Interviewer: The target is a plastocyanin-like domain-containing protein from Eucalyptus grandis: MGFAEPRWVRFSWDVEKMVDPKHVQFIVINGDRTAPTIRAQRGDIIVVQVRDGLGEDLVIVWQGVEKCKGADQPNPAGQVVTHYCLVAKQAGVFSYQAQSKLQRDAGLQGSIVVL

The starting nanobody, numbered sequentially along its chain, is: QVQLVEYGGGSVQAGGYLRLSCVASGSTFNILIMGWYRQAPGKERELVASIVGNTMTYYADSVKGRFTISRDNAKNTVYLQMNSLKPEDTAVYYCAAQREDDIRPVYWGQGTQVTVSS

Co-folded model of the target and the binder:
Amino acid sequence: MGFAEPRWVRFSWDVEKMVDPKHVQFIVINGDRTAPTIRAQRGDIIVVQVRDGLGEDLVIVWQGVEKCKGADQPNPAGQVVTHYCLVAKQAGVFSYQAQSKLQRDAGLQGSIVVL
Amino acid sequence: QVQLVEYGGGSVQAGGYLRLSCVASGSTFNILIMGWYRQAPGKERELVASIVGNTMTYYADSVKGRFTISRDNAKNTVYLQMNSLKPEDTAVYYCAAQREDDIRPVYWGQGTQVTVSS
């Protein structure tokens, strides 16, 4: 009889600014201008490790998805990495976005799909 | 490279308490997630509690308010304090861990039996 895997789904994001040759700076996640879609199953614990390469405050708001209790602790070697811990209680399509409107407009917003 | 050994299982009466511990050895320096799963006879294994880093916790609804997960990094140990035990908590409890830099393999212990009598 096999055992089910733990329901931990992990994502590592490097968040950086890039400059459009013609225009304003935009935000990429892992080098991609399109923000990733988080895909999970109902019951999953979603852990998102965010490396803040923006040089400014970065807070992500997770809409419609329950957060784990507690707060991330700073990495002793650095302060640019934050862990978000989410609980995928309900199937559906949810969203995430930067708390800053400027960062949202620069592309830091996306979807969470829970099956 | 990570070995997990559970301790603290046993038999108790309903309303009692037990404290499980899980000691990790091997390449433990960057374990990010630890947790407890349980499997009752005839049922699927279910997540009971998780701890991410040292402070972010999750509990299944069936154990909220009764169970507490905690972690002692100096001892590479995760604990599950189980209070107000019910016969429905009877199961084999498994420790699980996942390293920060290696998201594919989840490491499992062999399990420890918890039996709660009416």
């Amino acid at each position: 009889m096999g055992f089910a895997e733990p329901r931990w789904v992990r994502f590592s994001w490097d968040v950086e600014k890039m400059v459009d040759p013609k225009h304003v700076q935009f935000i990429v996640i892992n080098g991609d201008r399109t923000a990733p879609t988080i895909r999970a199953q109902r019951g999953d614990i979603i852990v998102v490790q965010v490396r803040d390469g923006l040089g400014e405050d970065l807070v992500i708001v997770w809409q419609g998805v329950e957060k784990c209790k507690g707060a991330d602790q700073p990495n002793p070697a650095g302060q640019v990495v934050t862990h978000y811990c989410l609980v995928a209680k309900q199937a559906g399509v949810f969203s995430y976005q930067a708390q800053s409107k400027l960062q949202r407009d620069a592309g830091l917003q996306g979807s969470i799909v829970v099956l | 490279q990570v070995q997990l050994v559970e301790y603290g299982g046993g038999s108790v009466q309903a309303g009692g308490y037990l404290r499980l511990s899980c000691v990790a050895s091997g390449s433990t320096f960057n374990i990010l997630i630890m947790g407890w799963y349980r499997q009752a006879p005839g049922k699927e294994r279910e997540l009971v509690a998780s701890i991410v880093g040292n402070t972010m916790t999750y509990y299944a609804d069936s154990v909220k308010g009764r169970f507490t997960i905690s972690r002692d990094n100096a001892k590479n140990t995760v604990y599950l304090q189980m209070n107000s035990l019910k016969p429905e908590d009877t199961a084999v409890y498994y420790c699980a861990a996942q390293r920060e830099d290696d998201i594919r393999p989840v490491y499992w212990g062999q399990g420890t039996q918890v039996t709660v009598s009416s």

How does it sit?

Designer: All structures and binding changes here are computed, not measured. The nanobody lies across the target's strands and adjoining loops. CDR1 and CDR3 meet target Trp8 and Arg10, while CDR2 covers target Ile45, Val47, Cys85 and Val87 and reaches the loop around Lys69. Framework residues lean on the target's N-terminal stretch.

Interviewer: Take p.Thr57Ala, p.Tyr58Leu and p.Glu100His together. Thr57 makes a backbone hydrogen bond with target Lys69, Tyr58 rests on target Ile45 and Val87, and Glu100 hydrogen-bonds to target Arg10 and Gln49.

Designer: That design scores far below the start, which remains the parent sequence. It has no reliable pose, so the loss cannot be traced to one mutation.

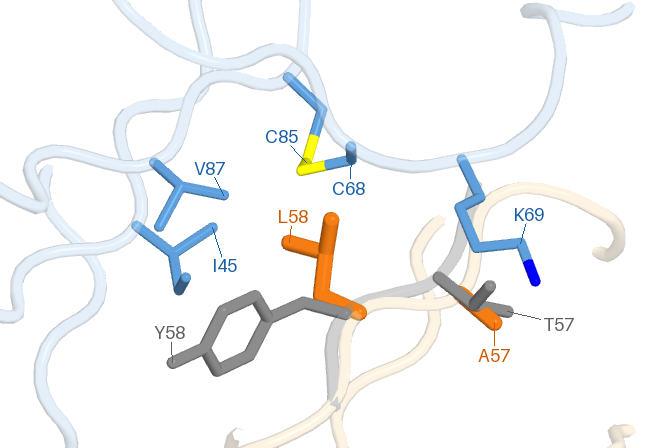
Mutations p.Tyr58Leu and p.Thr57Ala overlaid on the parent's pose near target Ile45, Lys69 and Val87, with old side chains gray, new ones orange and target residues blue. Only one of the repeated predictions is pictured each time, with dashes for its possible hydrogen bonds; the text counts only contacts that most of the models share.

Interviewer: What about p.Gly35Leu, p.Ser50Val and p.Val106Ile? Gly35 grazes target Trp8, Ser50 hydrogen-bonds to it, and Val106 touches target Pro6.

Designer: A large predicted loss, with no dependable placement. Valine lacks serine's hydroxyl, and leucine may crowd the tryptophan.

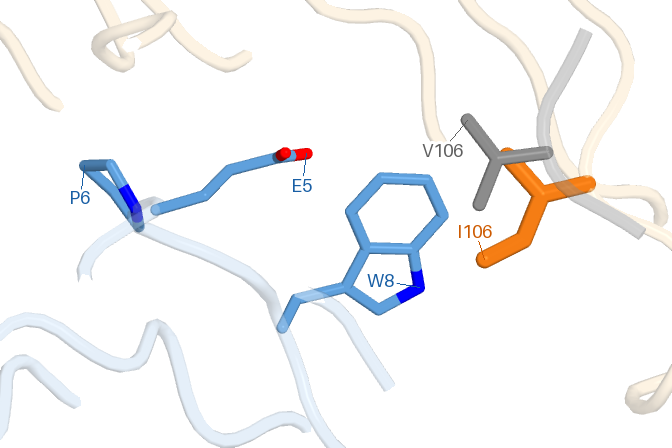
Mutation p.Val106Ile beside target Glu5, Pro6 and Trp8.

Interviewer: And p.Thr55Ser with p.Tyr58Arg? Thr55 hydrogen-bonds to target Ala71's backbone and touches Gln73, while Tyr58 covers target Ile45 and Val87.

Designer: It ranks far worse, and its pose is uncertain. Serine keeps a hydroxyl, so I suspect the charged arginine over a hydrophobic patch, though neither change is isolated.

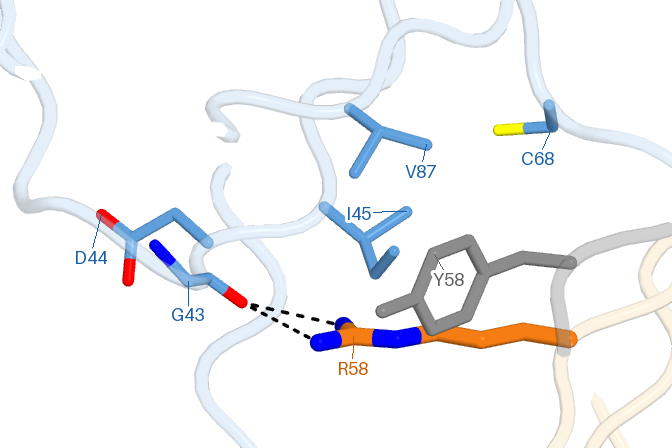
Mutation p.Tyr58Arg near target Asp44, Ile45 and Val87.

Interviewer: How do p.Asp102Pro and p.Val106Thr fare? Asp102 has no stable partner, and Val106 sits against target Pro6.

Designer: The modelled interface improves, making this the parent sequence. Pro102 brushes target Arg10 and Ser12, and Thr106 brushes target Trp8. Nanobody Ile33 gains target Val47, and Gln98 hydrogen-bonds to target Arg10, although framework contacts with target Glu5 and Pro6 drop away. Proline may stiffen CDR3 usefully, but the credit belongs to the pair.

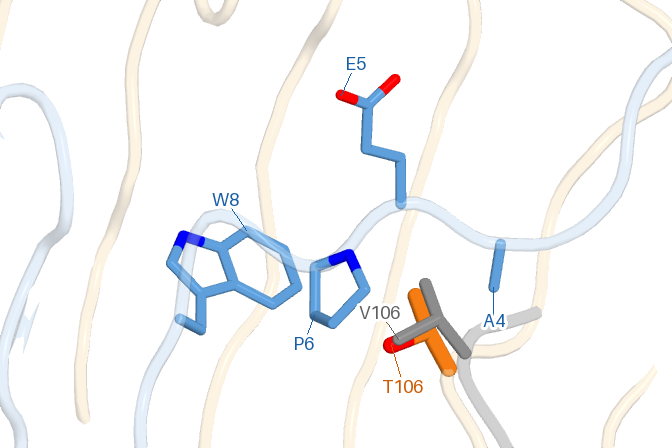
Mutation p.Val106Thr near target Glu5, Pro6 and Trp8.

Interviewer: Consider p.Leu32Asn and p.Met34Ile. Leu32 lies against target His83, and Met34 is at the fringe of target Trp8.

Designer: They are predicted to impair binding greatly. Ile34 stays marginal, while Asn32 loses the histidine and only skims target Arg10. Giving up that nonpolar contact is a plausible cause.

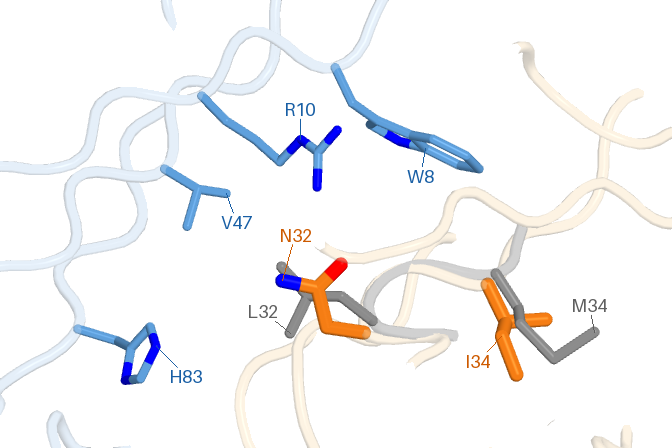
Mutations p.Leu32Asn and p.Met34Ile near target Trp8, Arg10 and His83.

Interviewer: What of p.Leu32Ala, p.Ile33Leu and p.Tyr58Gln? The old residues touch, respectively, target His83; Trp8, Arg10 and Val47; and Ile45 and Val87.

Designer: The design scores far below the parent sequence and finds no convincing pose. Shrinking, reshaping and adding polarity all at once probably disturbs too much packing.

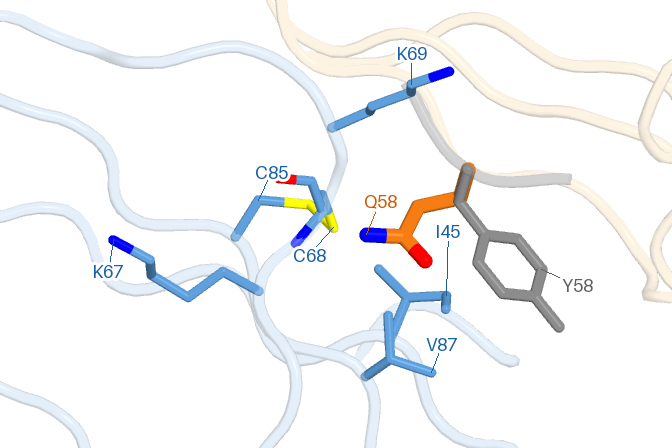
Mutation p.Tyr58Gln overlaid on the parent's pose near target Ile45, Cys68 and Val87.

Interviewer: Suppose p.Gly35Asp comes alone, at the glycine just touching target Trp8.

Designer: The modelled interface deteriorates sharply, leaving no trustworthy pose. There may be little room beside the tryptophan, and burying a charge is costly. Crowding would also fit the earlier leucine design.

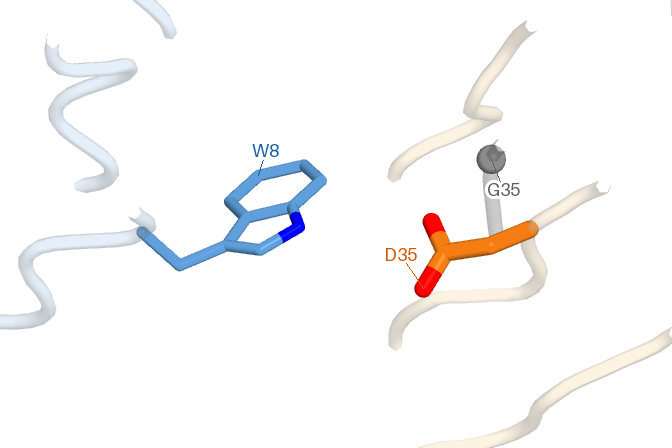
Mutation p.Gly35Asp beside target Trp8.

Interviewer: And p.Thr57Gly, where threonine pairs backbone to backbone with target Lys69?

Designer: It ranks far worse. The hydrogen bond survives, though nanobody Met56 loses target Asp72. The contacts explain little; glycine's flexibility may loosen CDR2.

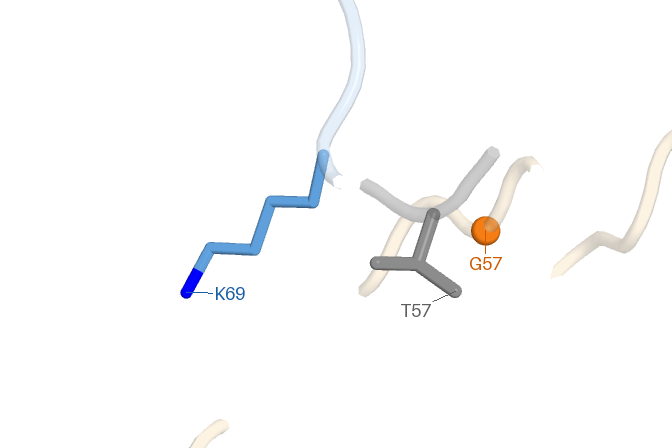
Mutation p.Thr57Gly beside target Lys69.

Interviewer: What does p.Gln98Glu do? Gln98 lies against target Trp8 and hydrogen-bonds to Arg10.

Designer: It brings a large predicted loss. Glu98 keeps the tryptophan contact and forms a salt bridge with target Arg10, while nanobody Met56 again loses target Asp72. Perhaps the bridge cannot repay the cost of stripping water from a carboxylate next to an aromatic ring.

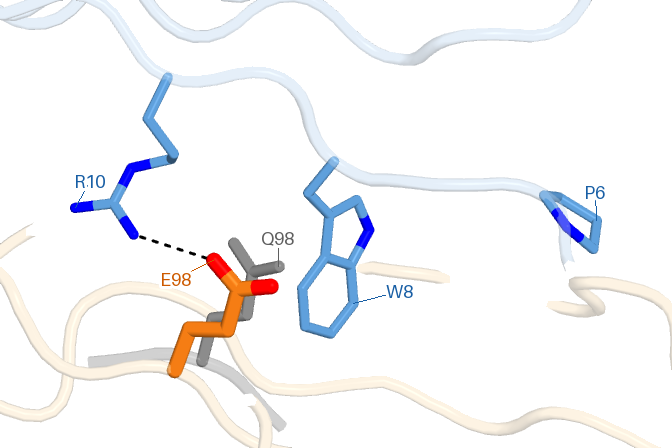
Mutation p.Gln98Glu near target Pro6, Trp8 and Arg10.

Interviewer: Take p.Ala96Met with p.Thr106Lys. Ala96 sits against target Trp8, which Thr106 only grazes.

Designer: That scores far below the parent sequence, without a settled pose. Both replacements are long, so crowding around the tryptophan seems likely.

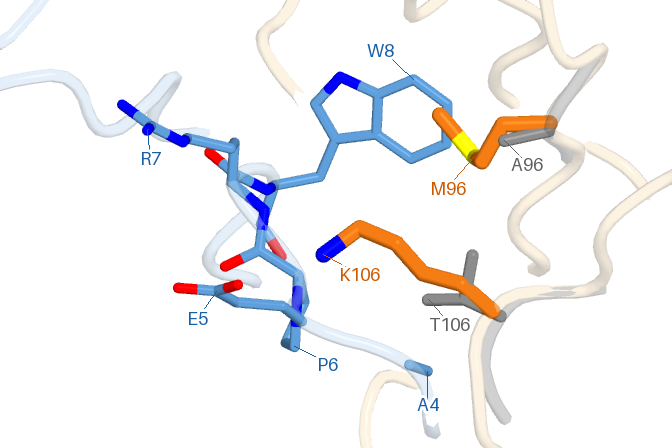
Mutations p.Thr106Lys and p.Ala96Met overlaid on the parent's pose near target Pro6, Arg7 and Trp8.

Interviewer: How about p.Leu32Ala, p.Ile33Pro and p.Ala97Tyr? Leu32 meets target His83, Ile33 spans target Trp8, Arg10 and Val47, and Ala97 is just within reach of that tryptophan.

Designer: Binding is predicted to be heavily impaired, and the placement is unreliable. Lost CDR1 packing, a backbone distorted by proline or tyrosine's bulk could each contribute.

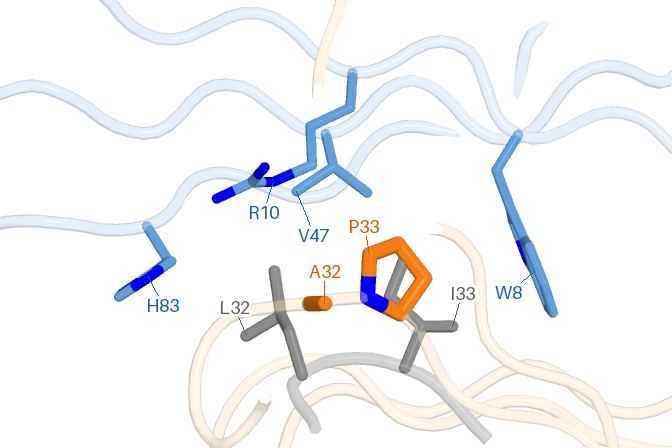
Mutations p.Ile33Pro and p.Leu32Ala near target Trp8, Arg10, Val47 and His83.

Interviewer: And p.Ala97Tyr with p.Met56Ile? Ala97 skims target Trp8, and Met56 stretches across target Asp72, His83 and Cys85.

Designer: The design ranks far worse, with no clear pose. Branched isoleucine may lack methionine's flexible reach, but the tyrosine could equally be responsible.

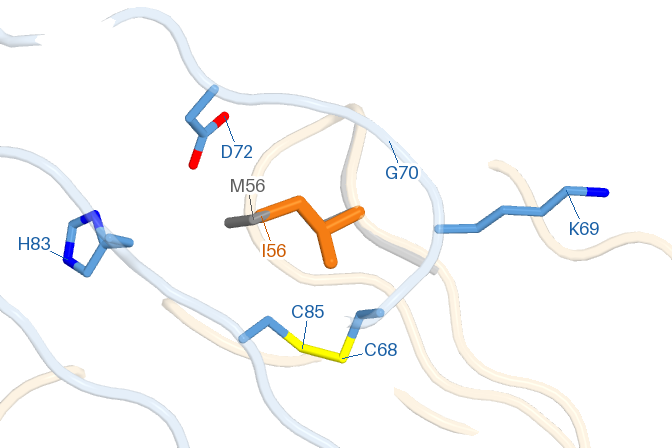
Mutation p.Met56Ile overlaid on the parent's pose near target Asp72, His83 and Cys85.

Interviewer: What happens with p.Tyr58His, at the ring covering target Ile45 and Val87?

Designer: A predicted gain, and it becomes the parent sequence. His58 keeps both contacts, and nanobody Leu47 now meets target Trp8. A smaller ring may let the surfaces settle together. The leucine, arginine and glutamine designs lacked a ring here, although all carried other mutations.

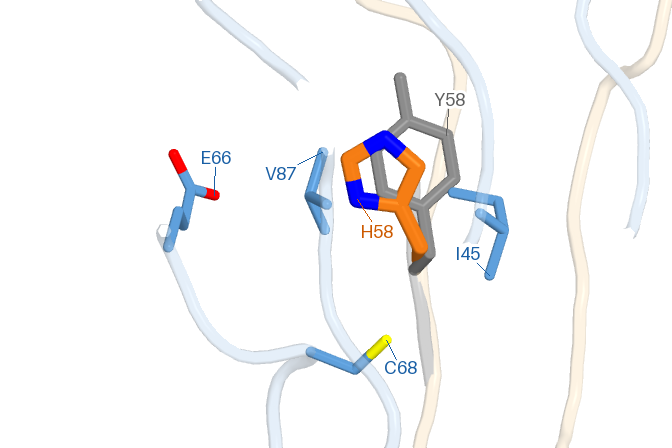
Mutation p.Tyr58His near target Ile45, Glu66 and Val87.

Interviewer: Consider p.Ile33Trp, p.Met56Tyr and p.Arg99Gln. Ile33 touches target Trp8, Arg10 and Val47, Met56 touches target His83 and Cys85, and Arg99's backbone hydrogen-bonds to target Arg10.

Designer: The modelled interface deteriorates badly, and no firm pose emerges. The large aromatics may not fit where aliphatic chains already make close contact.

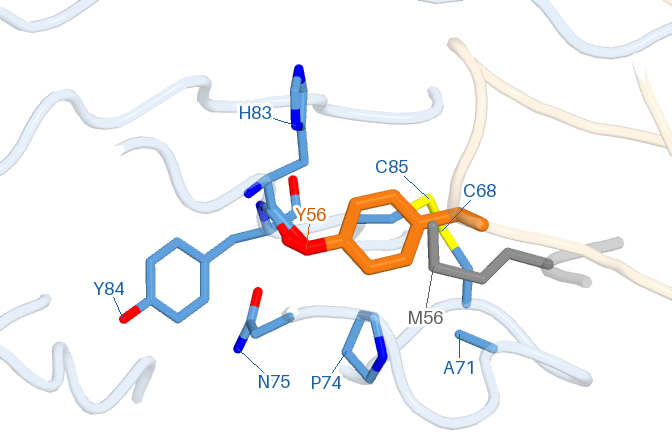
Mutation p.Met56Tyr near target Ala71, His83 and Cys85.

Interviewer: What about p.Gly35Leu with p.Arg99Asn, changing the glycine beside target Trp8 and the arginine whose backbone bonds to target Arg10?

Designer: It scores far below the parent sequence, its position unresolved. Asparagine could in principle keep a backbone bond, so crowding at position 35 is my suspicion.

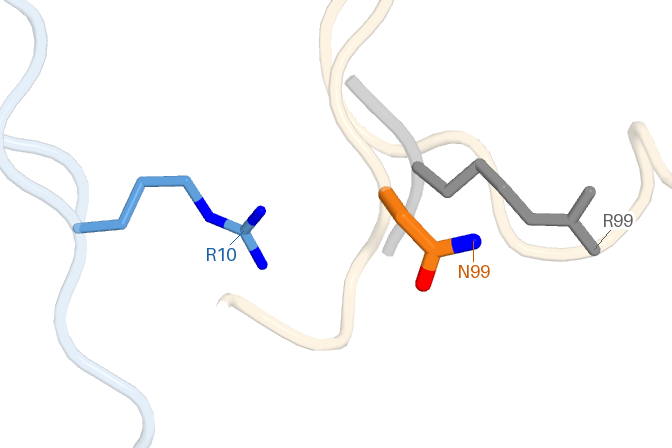
Mutation p.Arg99Asn beside target Arg10.

Interviewer: And p.Met34Ser, p.Ile103Lys and p.Arg104Glu? Met34 grazes target Trp8, and the others have no lasting target contact in this parent sequence.

Designer: Together they are predicted to improve binding, and all are carried forward. Ser34 remains marginal, and Lys103 and Glu104 find no regular target partner. Nanobody Lys64 no longer sits near target Lys89, which may ease repulsion, but the new residues' contacts do not explain the gain.

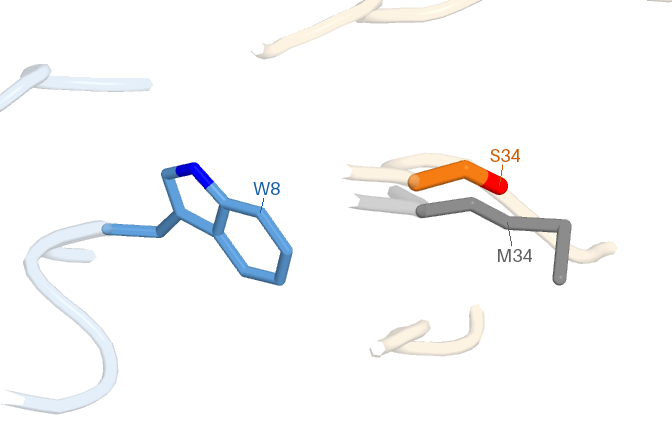
Mutation p.Met34Ser near target Trp8.

Interviewer: How do p.His58Tyr and p.Gln98Asn fare? His58 covers target Ile45 and Val87, while Gln98 touches target Trp8 and hydrogen-bonds to Arg10.

Designer: A large predicted loss. Tyr58 keeps both contacts, and Asn98 touches both partners but lacks the hydrogen bond. Nanobody Glu100 loses its backbone bonds to target Arg10 and Gln49, Leu32 loses target Gln49, and Lys64 nears target Lys89 again. Asparagine may be too short to hold CDR3 in place, though tyrosine already ranked worse than histidine.

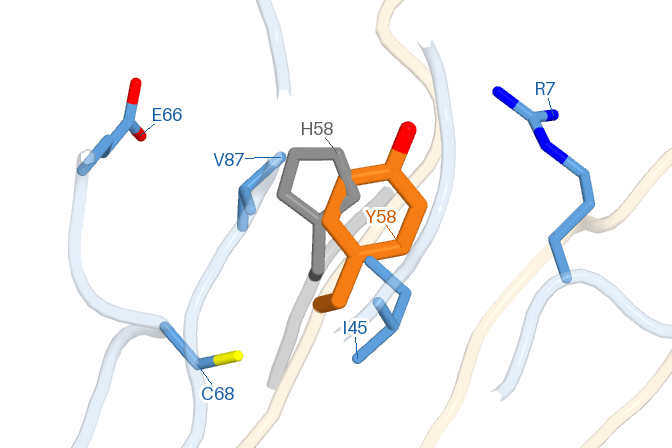
Mutation p.His58Tyr near target Ile45, Glu66 and Val87.

Interviewer: Which design is best overall?

Designer: The one combining p.Met34Ser, p.Tyr58His, p.Asp102Pro, p.Ile103Lys, p.Arg104Glu and p.Val106Thr. It ranks far better than the start and has a confidently predicted interface.

Its sequence is: QVQLVEYGGGSVQAGGYLRLSCVASGSTFNILISGWYRQAPGKERELVASIVGNTMTHYADSVKGRFTISRDNAKNTVYLQMNSLKPEDTAVYYCAAQREDPKEPTYWGQGTQVTVSS

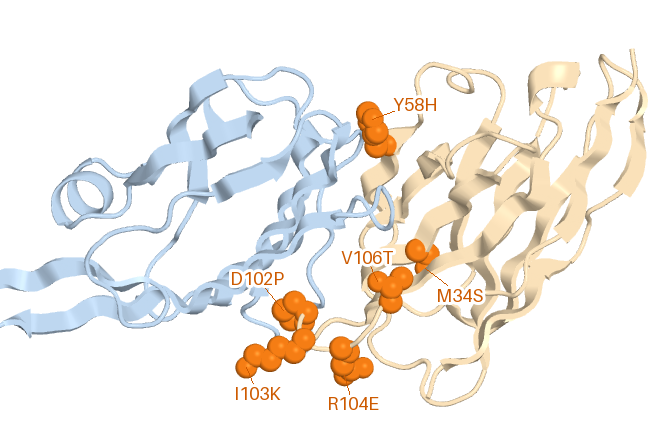
The final complex, with the target pale blue, the nanobody pale orange and side chains that differ from the start as orange spheres.

Interviewer: So what does this target want from a binder?

Designer: The predictions favor a close fit around target Trp8, using nanobody Ile33, Tyr37 and Leu47 for packing, Ser50 for a hydrogen bond, and small residues at 35 and 96. Target Arg10 suits neutral Gln98 and backbone bonds from nanobody positions 99 and 100, with Pro102 alongside. Nanobody Glu100 also bonds to target Gln49 and His83.

Elsewhere they favor aliphatic Leu32 and Met56 against target His83, a compact ring at 58 over target Ile45 and Val87, and threonines at 55 and 57 along the target's Lys69 to Ala71 loop. They disfavor bulk or charge crowding target Trp8, glycine at 57, and glutamate at 98 despite its salt bridge. Those warnings are firmest where a mutation appears alone.